# Mutating a nanobody against a Streptomyces cupin protein

The starting design was a nanobody (VHH) directed at a cupin domain-containing protein from Streptomyces.

Target sequence: MTASADGPAARARRAAGPVRKFGRPLAEGVTLNDLVLPRAIGKDMPFTLNTAVVEAGAELPLHSHPQHEIWVVSTGRGVLVRGEETFPIGEGDVVLFESGIEHHLTNTGADELRLVSVYWGDTC

Starting nanobody: QVQLVESGGGLVQAGGSLRLSCAASGYNPDTYTIGWFRQAPGKEREGVAAMLAKGGKTLYADSVKGRFTISRDKGKNTVYLQMDSLKPEDTATYYCAAYHLYIPGDDPIHWGQGTQVTVSS

Predicted complex (target, then binder):
């Protein structure tokens, strides 16, 4: 038996443990971190999971996409434009973007704004 | 289909220069960012330089700022990475990559095959 120290419970923990990140720039002061999901989970996932880091004073420019998206704000605060709405967001807030809705985020805090982003669907 | 072909890698002494080229086809520069990434053995692939979609703003990792320059050939669909004042720490496989401006989902990052850069002391 290979990997007897890696029983089913250990493999399940590694599959569900910290997700490796791959960072890429989206705009000046804005980094998107693609989360590399374990093979046993990620291949069947109907969604994509990212984190975004927005430096103080930076903006995630206005954009839209056919996927639905949820943000969960991990730290920091900012001002969000979603469609025709403008409102503040901060740590702990959850925001939904339905397919095609334009959105734009400005980090109005003194520190990094961090969020988790979940995308799904392909309706447009 | 997006296709990316890197060239220009090689062996160079510390302090030297190399110019990498990425011949890119099948993409729209208004919606795709083109960038250079590198990966040393045993390390994660990291971003080096990017030319953002729409307007072509350039961004650099702090570790290469002032030494590396990303540019594009106006008459050809080629993106360059000029690497000056090379250090042994710059030794890595360098990849050209193209990815959508803010579009998440199933469209993967398009990678070239990579070109090796080795900087000897």
């Amino acid at each position: 038996m290979t990997a007897s120290a890696d029983g089913p419970a250990a493999r399940a923990r590694r599959a569900a443990g910290p997700v490796r990140k791959f960072g890429r720039p989206l705009a000046e002061g804005v980094t998107l971190n693609d989360l590399v999901l374990p093979r046993a989970i990620g291949k069947d996932m109907p969604f994509t999971l990212n984190t975004a880091v927005v430096e103080a004073g930076a903006e995630l420019p206005l954009h839209s996409h056919p996927q639905h998206e949820i943000w969960v704000v991990s730290t920091g605060r900012g001002v969000l434009v979603r469609g025709e709405e403008t409102f503040p967001i901060g740590e702990g807030d959850v925001v939904l973007f339905e397919s095609g809705i334009e959105h734009h985020l400005t980090n109005t805090g003194a520190d990094e704004l961090r969020l988790v982003s979940v995308y799904w669907g392909d309706t447009c | 289909q997006v296709q990316l072909v890197e060239s220009g890698g090689g062996l160079v002494q510390a302090g030297g220069s190399l110019r990498l080229s990425c011949a890119a086809s099948g993409y729209n520069p208004d919606t795709y960012t083109i960038g250079w990434f590198r990966q040393a053995p045993g390390k994660e692939r990291e971003g080096v330089a990017a030319m953002l979609a729409k307007g072509g703003k350039t961004l650099y990792a702090d570790s290469v700022k002032g030494r590396f320059t990303i540019s594009r050939d106006k008459g050809k669909n080629t993106v360059y990475l000029q690497m000056d004042s090379l250090k042994p720490e710059d030794t890595a496989t360098y990849y050209c990559a193209a990815y959508h401006l803010y579009i998440p989902g199933d469209d993967p990052i398009h990678w070239g095959q990579g070109t090796q850069v080795t900087v000897s002391s």

Residues are numbered sequentially along each chain, without an antibody numbering scheme. Every complex described here was modeled, and every binding outcome was predicted from those models rather than measured.

The nanobody sat against the target using both framework and loops. Its framework residues Phe37, Arg45 and Trp111 gathered around target Phe22, with Phe37 also reaching target Arg24. In CDR2, Leu52 touched target Ala27, while Leu59 lay against target Pro25 and Glu28.

In CDR3, Tyr99 rested on target Arg24 and hydrogen-bonded to the backbone of target Pro25, and Tyr102 met target Leu26 and His63. Binder Pro104 lay against target Gln67 and Tyr119, with a backbone hydrogen bond to the former, and binder Ile109 touched target Phe22 and Arg24.

Each candidate was made from the current lead, the best design so far, and compared with it.

## L52V and G105N

L52V with G105N, set against the starting design, had a large advantage in predicted binding. The shorter Val52 gave up target Ala27, and Asn105 only grazed target Asp34. The pose shifted, however: binder Lys65 formed a salt bridge with target Glu28, and the backbone of binder Leu101 hydrogen-bonded to target Arg24, although binder Tyr99 lost its hydrogen bond. The benefit may have come from this reseating, which cannot be assigned to either mutation alone. The pair became the current lead.

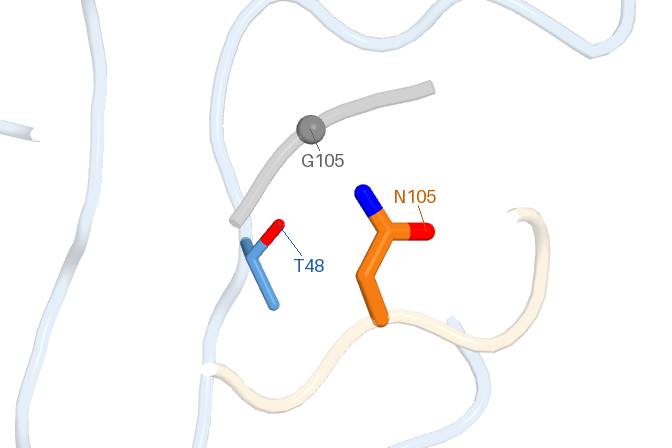
G105N near target Thr48, with the old binder laid onto the new pose, the old side chain in gray, the new in orange and the target in blue. The close-ups each come from a single predicted structure, whose polar contacts are dashed; some don't hold up in repeat predictions, and the text doesn't count them.

## Y102R

With Y102R, binding was expected to fall far below that of the current lead. Tyr102 had rested against target Leu26 and His63 and made a backbone hydrogen bond to target Tyr119. The arginine candidate could not be placed reliably, so its contacts were unknown. A flexible, charged chain was probably a poor substitute for a flat ring.

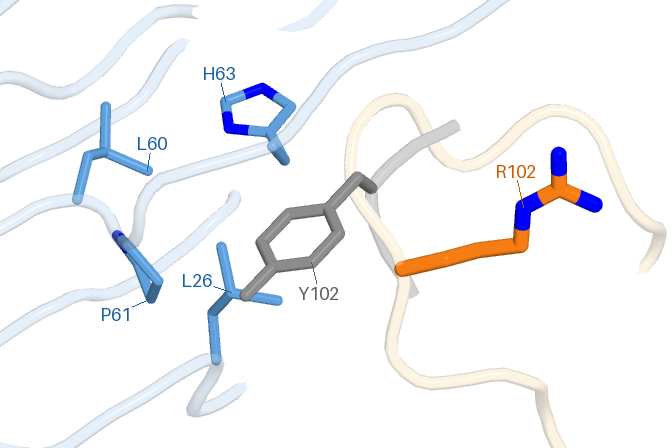
Y102R with target Leu26, Leu60, Pro61 and His63.

## L59Y

When the binder took on L59Y, its predicted engagement with the target was severely impaired. Leu59 had lain along target Pro25, Leu26 and Ala27, whereas the tyrosine candidate had no dependable pose. This nonpolar stretch may fit leucine more readily than a longer, rigid ring with a polar tip.

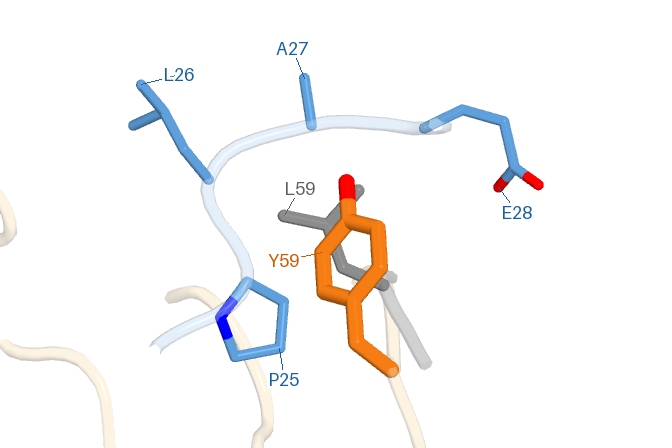
L59Y beside target Pro25, Leu26, Ala27 and Glu28.

## L59V and Y102V

L59V with Y102V, compared with the current lead, was at a large disadvantage in modeled binding. Val59 reached only target Pro25, and Val102 traded target Leu26 and His63 for packing against His65 and Tyr119. The pose moved and the salt bridge to target Glu28 disappeared. Valine may have been too short at either position, or at both.

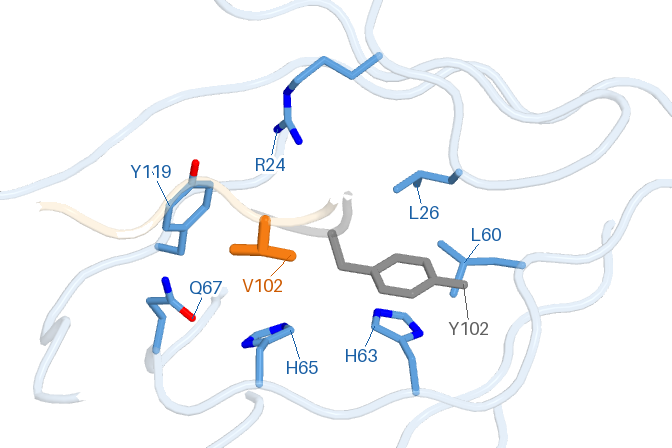
Y102V among target residues including Leu26, His63, His65 and Tyr119.

## Y99D, Y102Q and I103L

Once Y99D, Y102Q and I103L were introduced, binding was expected to decrease sharply. In the lead, Tyr99 had leaned on target Arg24, Tyr102 on target Leu26 and His63, and Ile103 on target His65 and Gln67. No trustworthy pose emerged for the candidate. Replacing aromatic rings with polar groups plausibly removed useful packing surface, but the individual effects could not be separated.

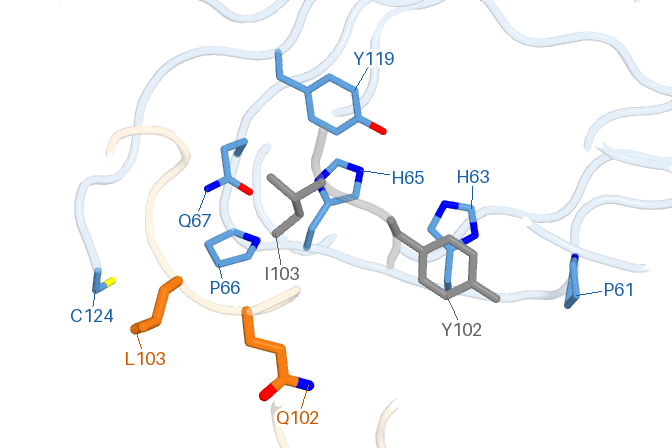
I103L and Y102Q near target His63, His65, Gln67 and Tyr119, with the candidate laid onto the earlier design's pose.

## L101V

With L101V in the binder, engagement was predicted to be greatly impaired. Val101 kept the backbone hydrogen bond to target Arg24 but no longer reached target Leu26. As the pose shifted, binder Tyr102 lost target Leu26 and its bond to target Tyr119, and binder Ile103 left target Gln67. Valine is shorter and branches nearer the backbone, which may have unsettled the neighboring loop residues.

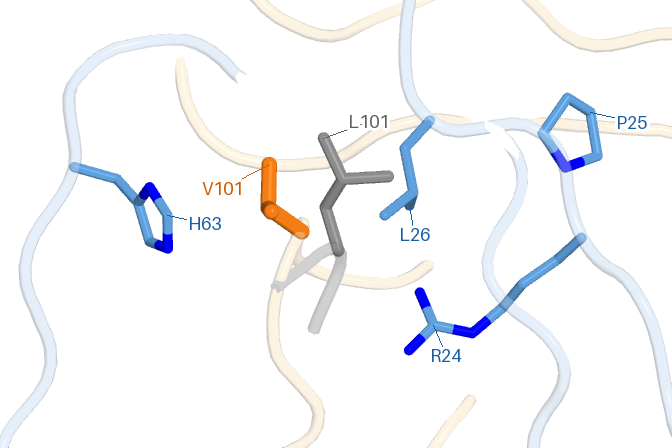
L101V with target Arg24, Pro25, Leu26 and His63.

## D30S and N105G

Between the D30S and N105G candidate and the current lead, predicted binding heavily favored the lead. Binder position 30, in CDR1, made no lasting contact in either form. Restoring Gly105 exchanged a faint touch on target Asp34 for faint ones on target Thr48, Gln67 and Tyr119. Binder Ile103 lost target Gln67, while packing around target Phe22 grew. These contacts did not explain so large a drop.

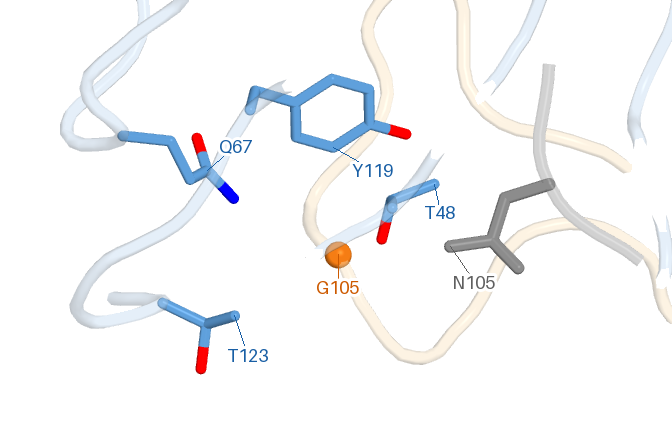
N105G near target Thr48, Gln67 and Tyr119, with the old binder laid onto the new pose.

## P108N

With P108N, binding was expected to increase relative to the current lead. Neither proline nor asparagine held a steady contact with the target, so the interface offered no direct explanation. Proline restricts the backbone, and replacing it may have let CDR3 settle more comfortably. The mutation was carried forward.

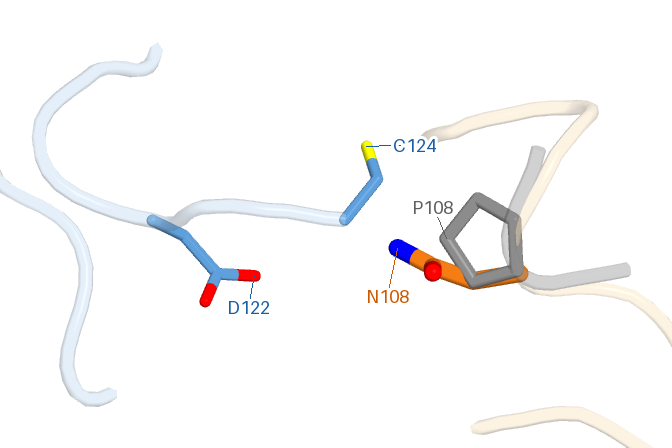
P108N with target Asp122 and Cys124.

## L59W, N105L and D106M

When the binder acquired L59W, N105L and D106M, its modeled engagement was much weaker. Trp59 retained only target Pro25, while Leu105 found target Tyr119 and Met106 found target Asp34. The shifted pose added contacts elsewhere but lost the salt bridge to target Glu28 and the bond from binder Leu101 to target Arg24. The added hydrophobic bulk apparently did not make up for the old seating.

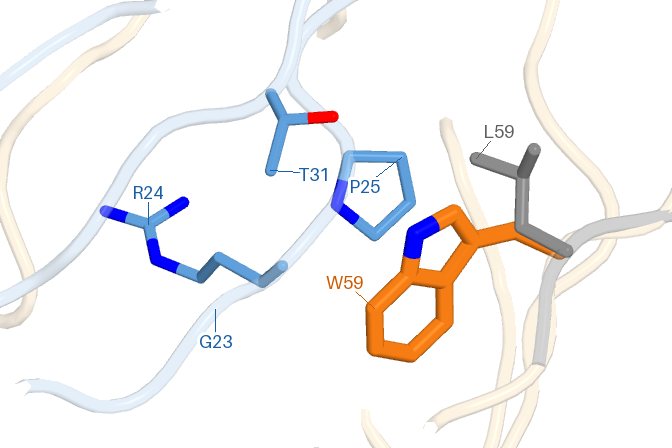
L59W near target Gly23, Arg24 and Pro25, with the old binder laid onto the new pose.

## L101N and Y102T

L101N with Y102T, weighed against the current lead, fell far behind in predicted binding. Leu101 and Tyr102 had both covered target Leu26, with the ring also meeting target Leu60 and His63. The candidate's placement was too uncertain to read contacts from. Small polar side chains probably could not cover this largely hydrophobic patch.

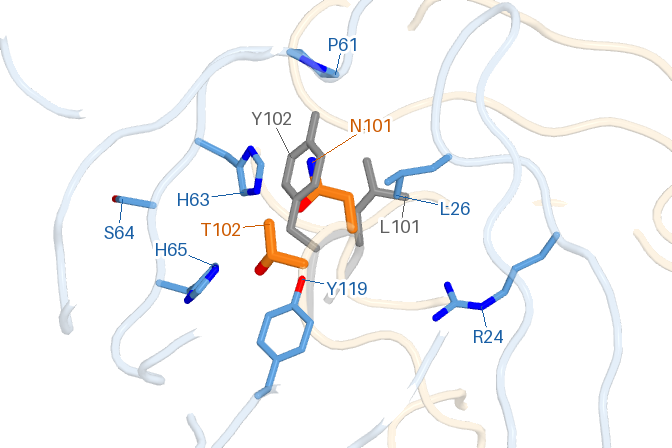
Y102T and L101N near target Arg24, Leu26, His63 and Tyr119.

## L59N, Y99H and P104H

After L59N, Y99H and P104H, binding was expected to decrease greatly. Each new residue made hydrogen bonds: Asn59 to the backbone of target Gly23, His99 to target Asp34, and His104 to target Thr48, Asn50 and Tyr119. Yet the pose moved, position 59 left target Pro25 through Ala27, and binder Phe37 lost target Phe22 and Arg24. Interface hydrogen bonds replace bonds to water, so they may have repaid little of the lost packing.

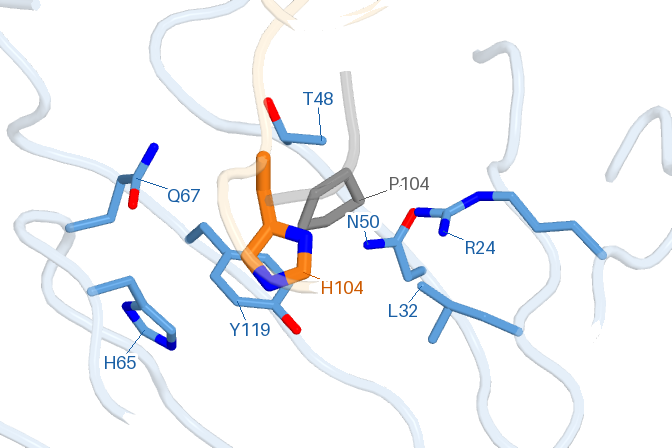
P104H among target residues including Thr48, Asn50 and Tyr119.

## Y102F, N105G and I109F

With Y102F, N105G and I109F in the binder, engagement was predicted to be roughly preserved. Phe102 kept target Leu26 and His63 and exchanged target Leu60 for Pro61. Gly105 made a backbone hydrogen bond to target Asp34, and Phe109 reached beyond target Phe22 to Arg24 and Asp34, but binder Ile103 lost target Gln67. Gains and losses may have canceled, and the lead was unchanged.

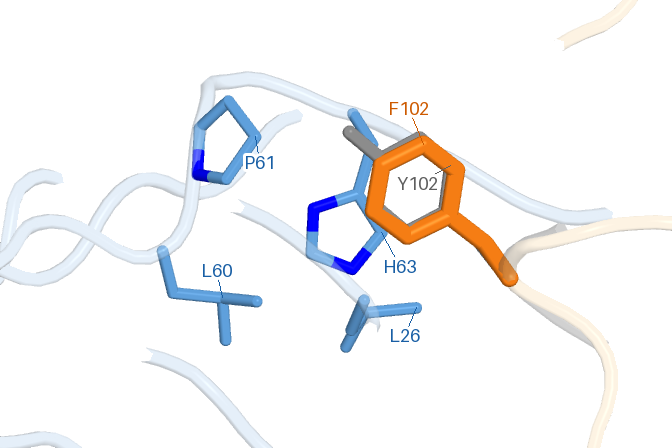
Y102F with target Leu26, Leu60, Pro61 and His63.

## Y102F, I103Q and I109F

Y102F, I103Q and I109F together had the advantage over the current lead in predicted binding. Phe102 added target Pro61 to Leu26, Leu60 and His63, though its backbone bond to target Tyr119 was gone. Phe109 covered target Phe22 and Arg24, while binder Tyr99 drew away from the latter. Where Ile103 had offered only packing, Gln103 hydrogen-bonded to target Gln67, touched target Pro66 and bonded through its backbone to target Arg24.

The preceding candidate had both phenylalanines and only tied, which suggests that Gln103, the retained Asn105 or both made the difference. All three mutations entered the current lead.

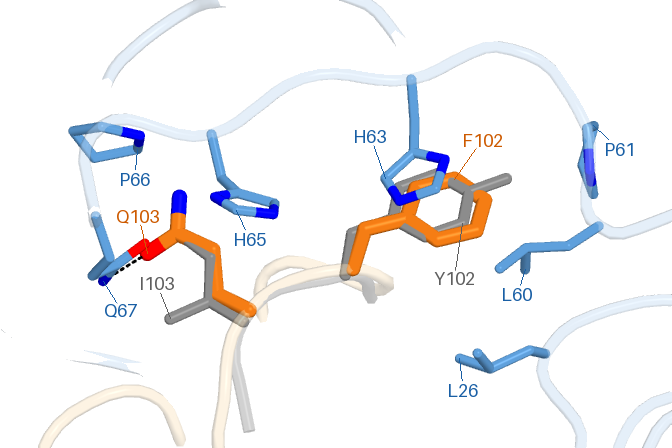
Y102F and I103Q near target Leu26, Leu60, Pro61, His63, Pro66 and Gln67.

## L101D

With L101D, binding was expected to decrease relative to the new lead. Aspartate kept leucine's contacts and added a salt bridge to target Arg24. However, binder Phe102 lost target Leu60, and binder Gln103 lost target Pro66 and its bond to target Arg24. The charge pair probably did not offset the disturbed loop and the cost of drawing a carboxylate out of water.

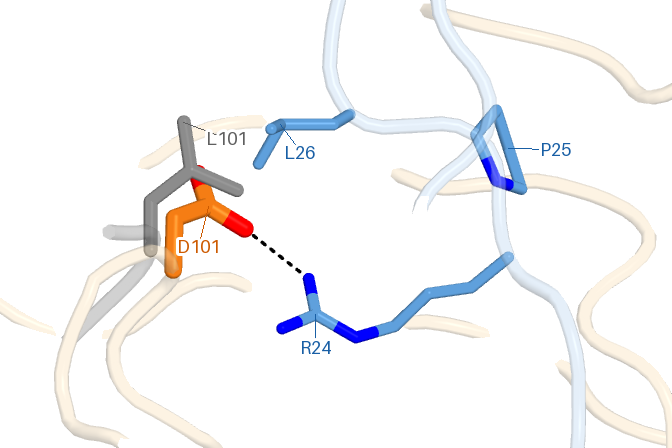
L101D beside target Arg24, Pro25 and Leu26.

## N105G and F109I

When the binder took back its original residues through N105G and F109I, predicted engagement was impaired. Gly105 kept the backbone bond to target Asp34 but lacked asparagine's packing against target Phe22 and Asp34. Ile109 made no stable contact where phenylalanine had covered target Phe22 and Arg24. Thinner coverage of this patch was a plausible cause, though neither reversal was isolated.

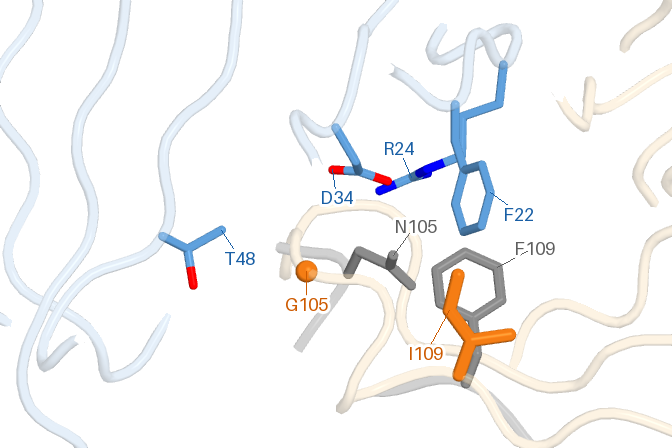
N105G and F109I with target Phe22, Arg24, Asp34 and Thr48.

## P104Q

P104Q versus the current lead left the advantage in modeled binding with the lead. Pro104 had sat against target Thr48 and Tyr119. Glutamine kept Tyr119, reached target Leu32 and hydrogen-bonded to target Asn50 and Glu69. Meanwhile binder Phe102 lost target Leu60, and binder Gln103 lost target Pro66 and Gln67, suggesting that the new contacts came at the neighbors' expense.

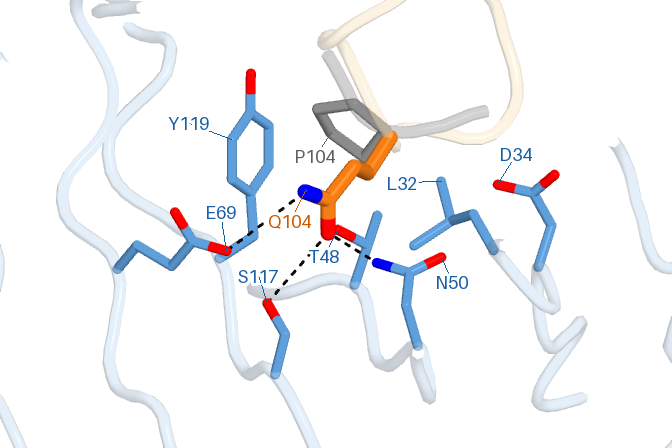
P104Q among target residues including Leu32, Asn50, Glu69 and Tyr119.

## P104V

Once P104V was introduced, binding was expected to decrease. Valine preserved proline's contacts and added target Asn50, yet binder Phe102 and Gln103 suffered the same losses as with P104Q. When such different replacements disturb the same neighbors, a reasonable inference is that proline's constrained backbone had been positioning the loop.

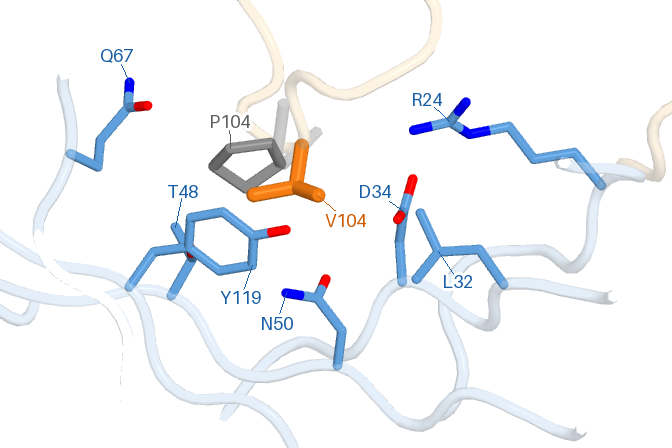
P104V near target Thr48, Asn50, Gln67 and Tyr119.

## Y99S, L101I and D106N

With Y99S, L101I and D106N in the binder, engagement was predicted to be severely impaired. In the lead, Tyr99 only brushed target Arg24, Leu101 engaged target Arg24 and Leu26, and Asp106 rested on target Thr48. The candidate gave no reliable pose. Isoleucine branches near the backbone and may have repeated the problem of L101V, but the other mutations could also have contributed.

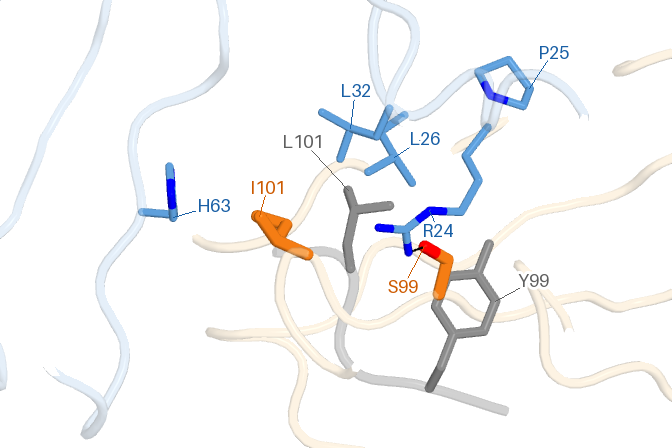
L101I and Y99S near target Arg24, Pro25 and Leu26.

## The final design

The best design overall carried L52V, Y102F, I103Q, G105N, P108N and I109F. Its predicted binding was far better than that of the starting design, and its interface was modeled with confidence.

Final nanobody: QVQLVESGGGLVQAGGSLRLSCAASGYNPDTYTIGWFRQAPGKEREGVAAMVAKGGKTLYADSVKGRFTISRDKGKNTVYLQMDSLKPEDTATYYCAAYHLFQPNDDNFHWGQGTQVTVSS

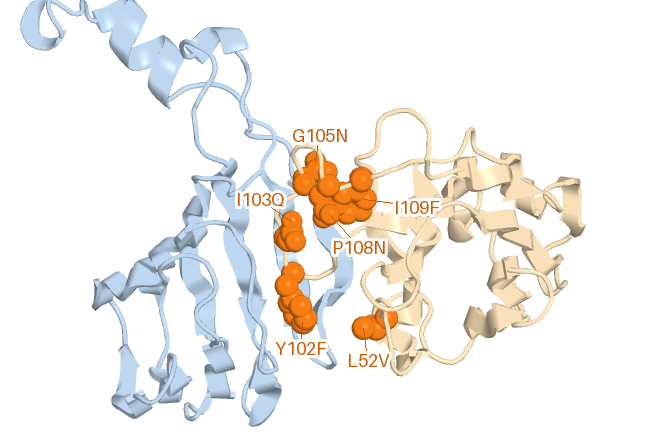
The whole final complex, with the target pale blue, the binder pale orange and the side chains that differ from the start as orange spheres.

## What this target wants from a binder

The predictions favor nonpolar coverage of two target patches. Around target Phe22 and Arg24, binder Phe37, Arg45 and Trp111 were joined by an aromatic residue at 109 and asparagine at 105. Around target Leu26, they favor leucine at binder positions 59 and 101, plus an aromatic ring at 102 that extends to target Leu60, Pro61 and His63. That ring did not appear to need a hydroxyl.

The favored polar contacts included binder Gln103 with target Gln67, binder Lys65 with target Glu28, and CDR3 backbone bonds to target Arg24 and Asp34. Loop shape seemed to matter too, with proline preferred at binder position 104 and asparagine over proline at 108.

The predictions argue against bulky rings at binder position 59, valine or aspartate at 101, nonaromatic residues at 102 and replacing Pro104. They also disfavor adding a hydrogen bond or salt bridge when it displaces the packing of neighboring residues.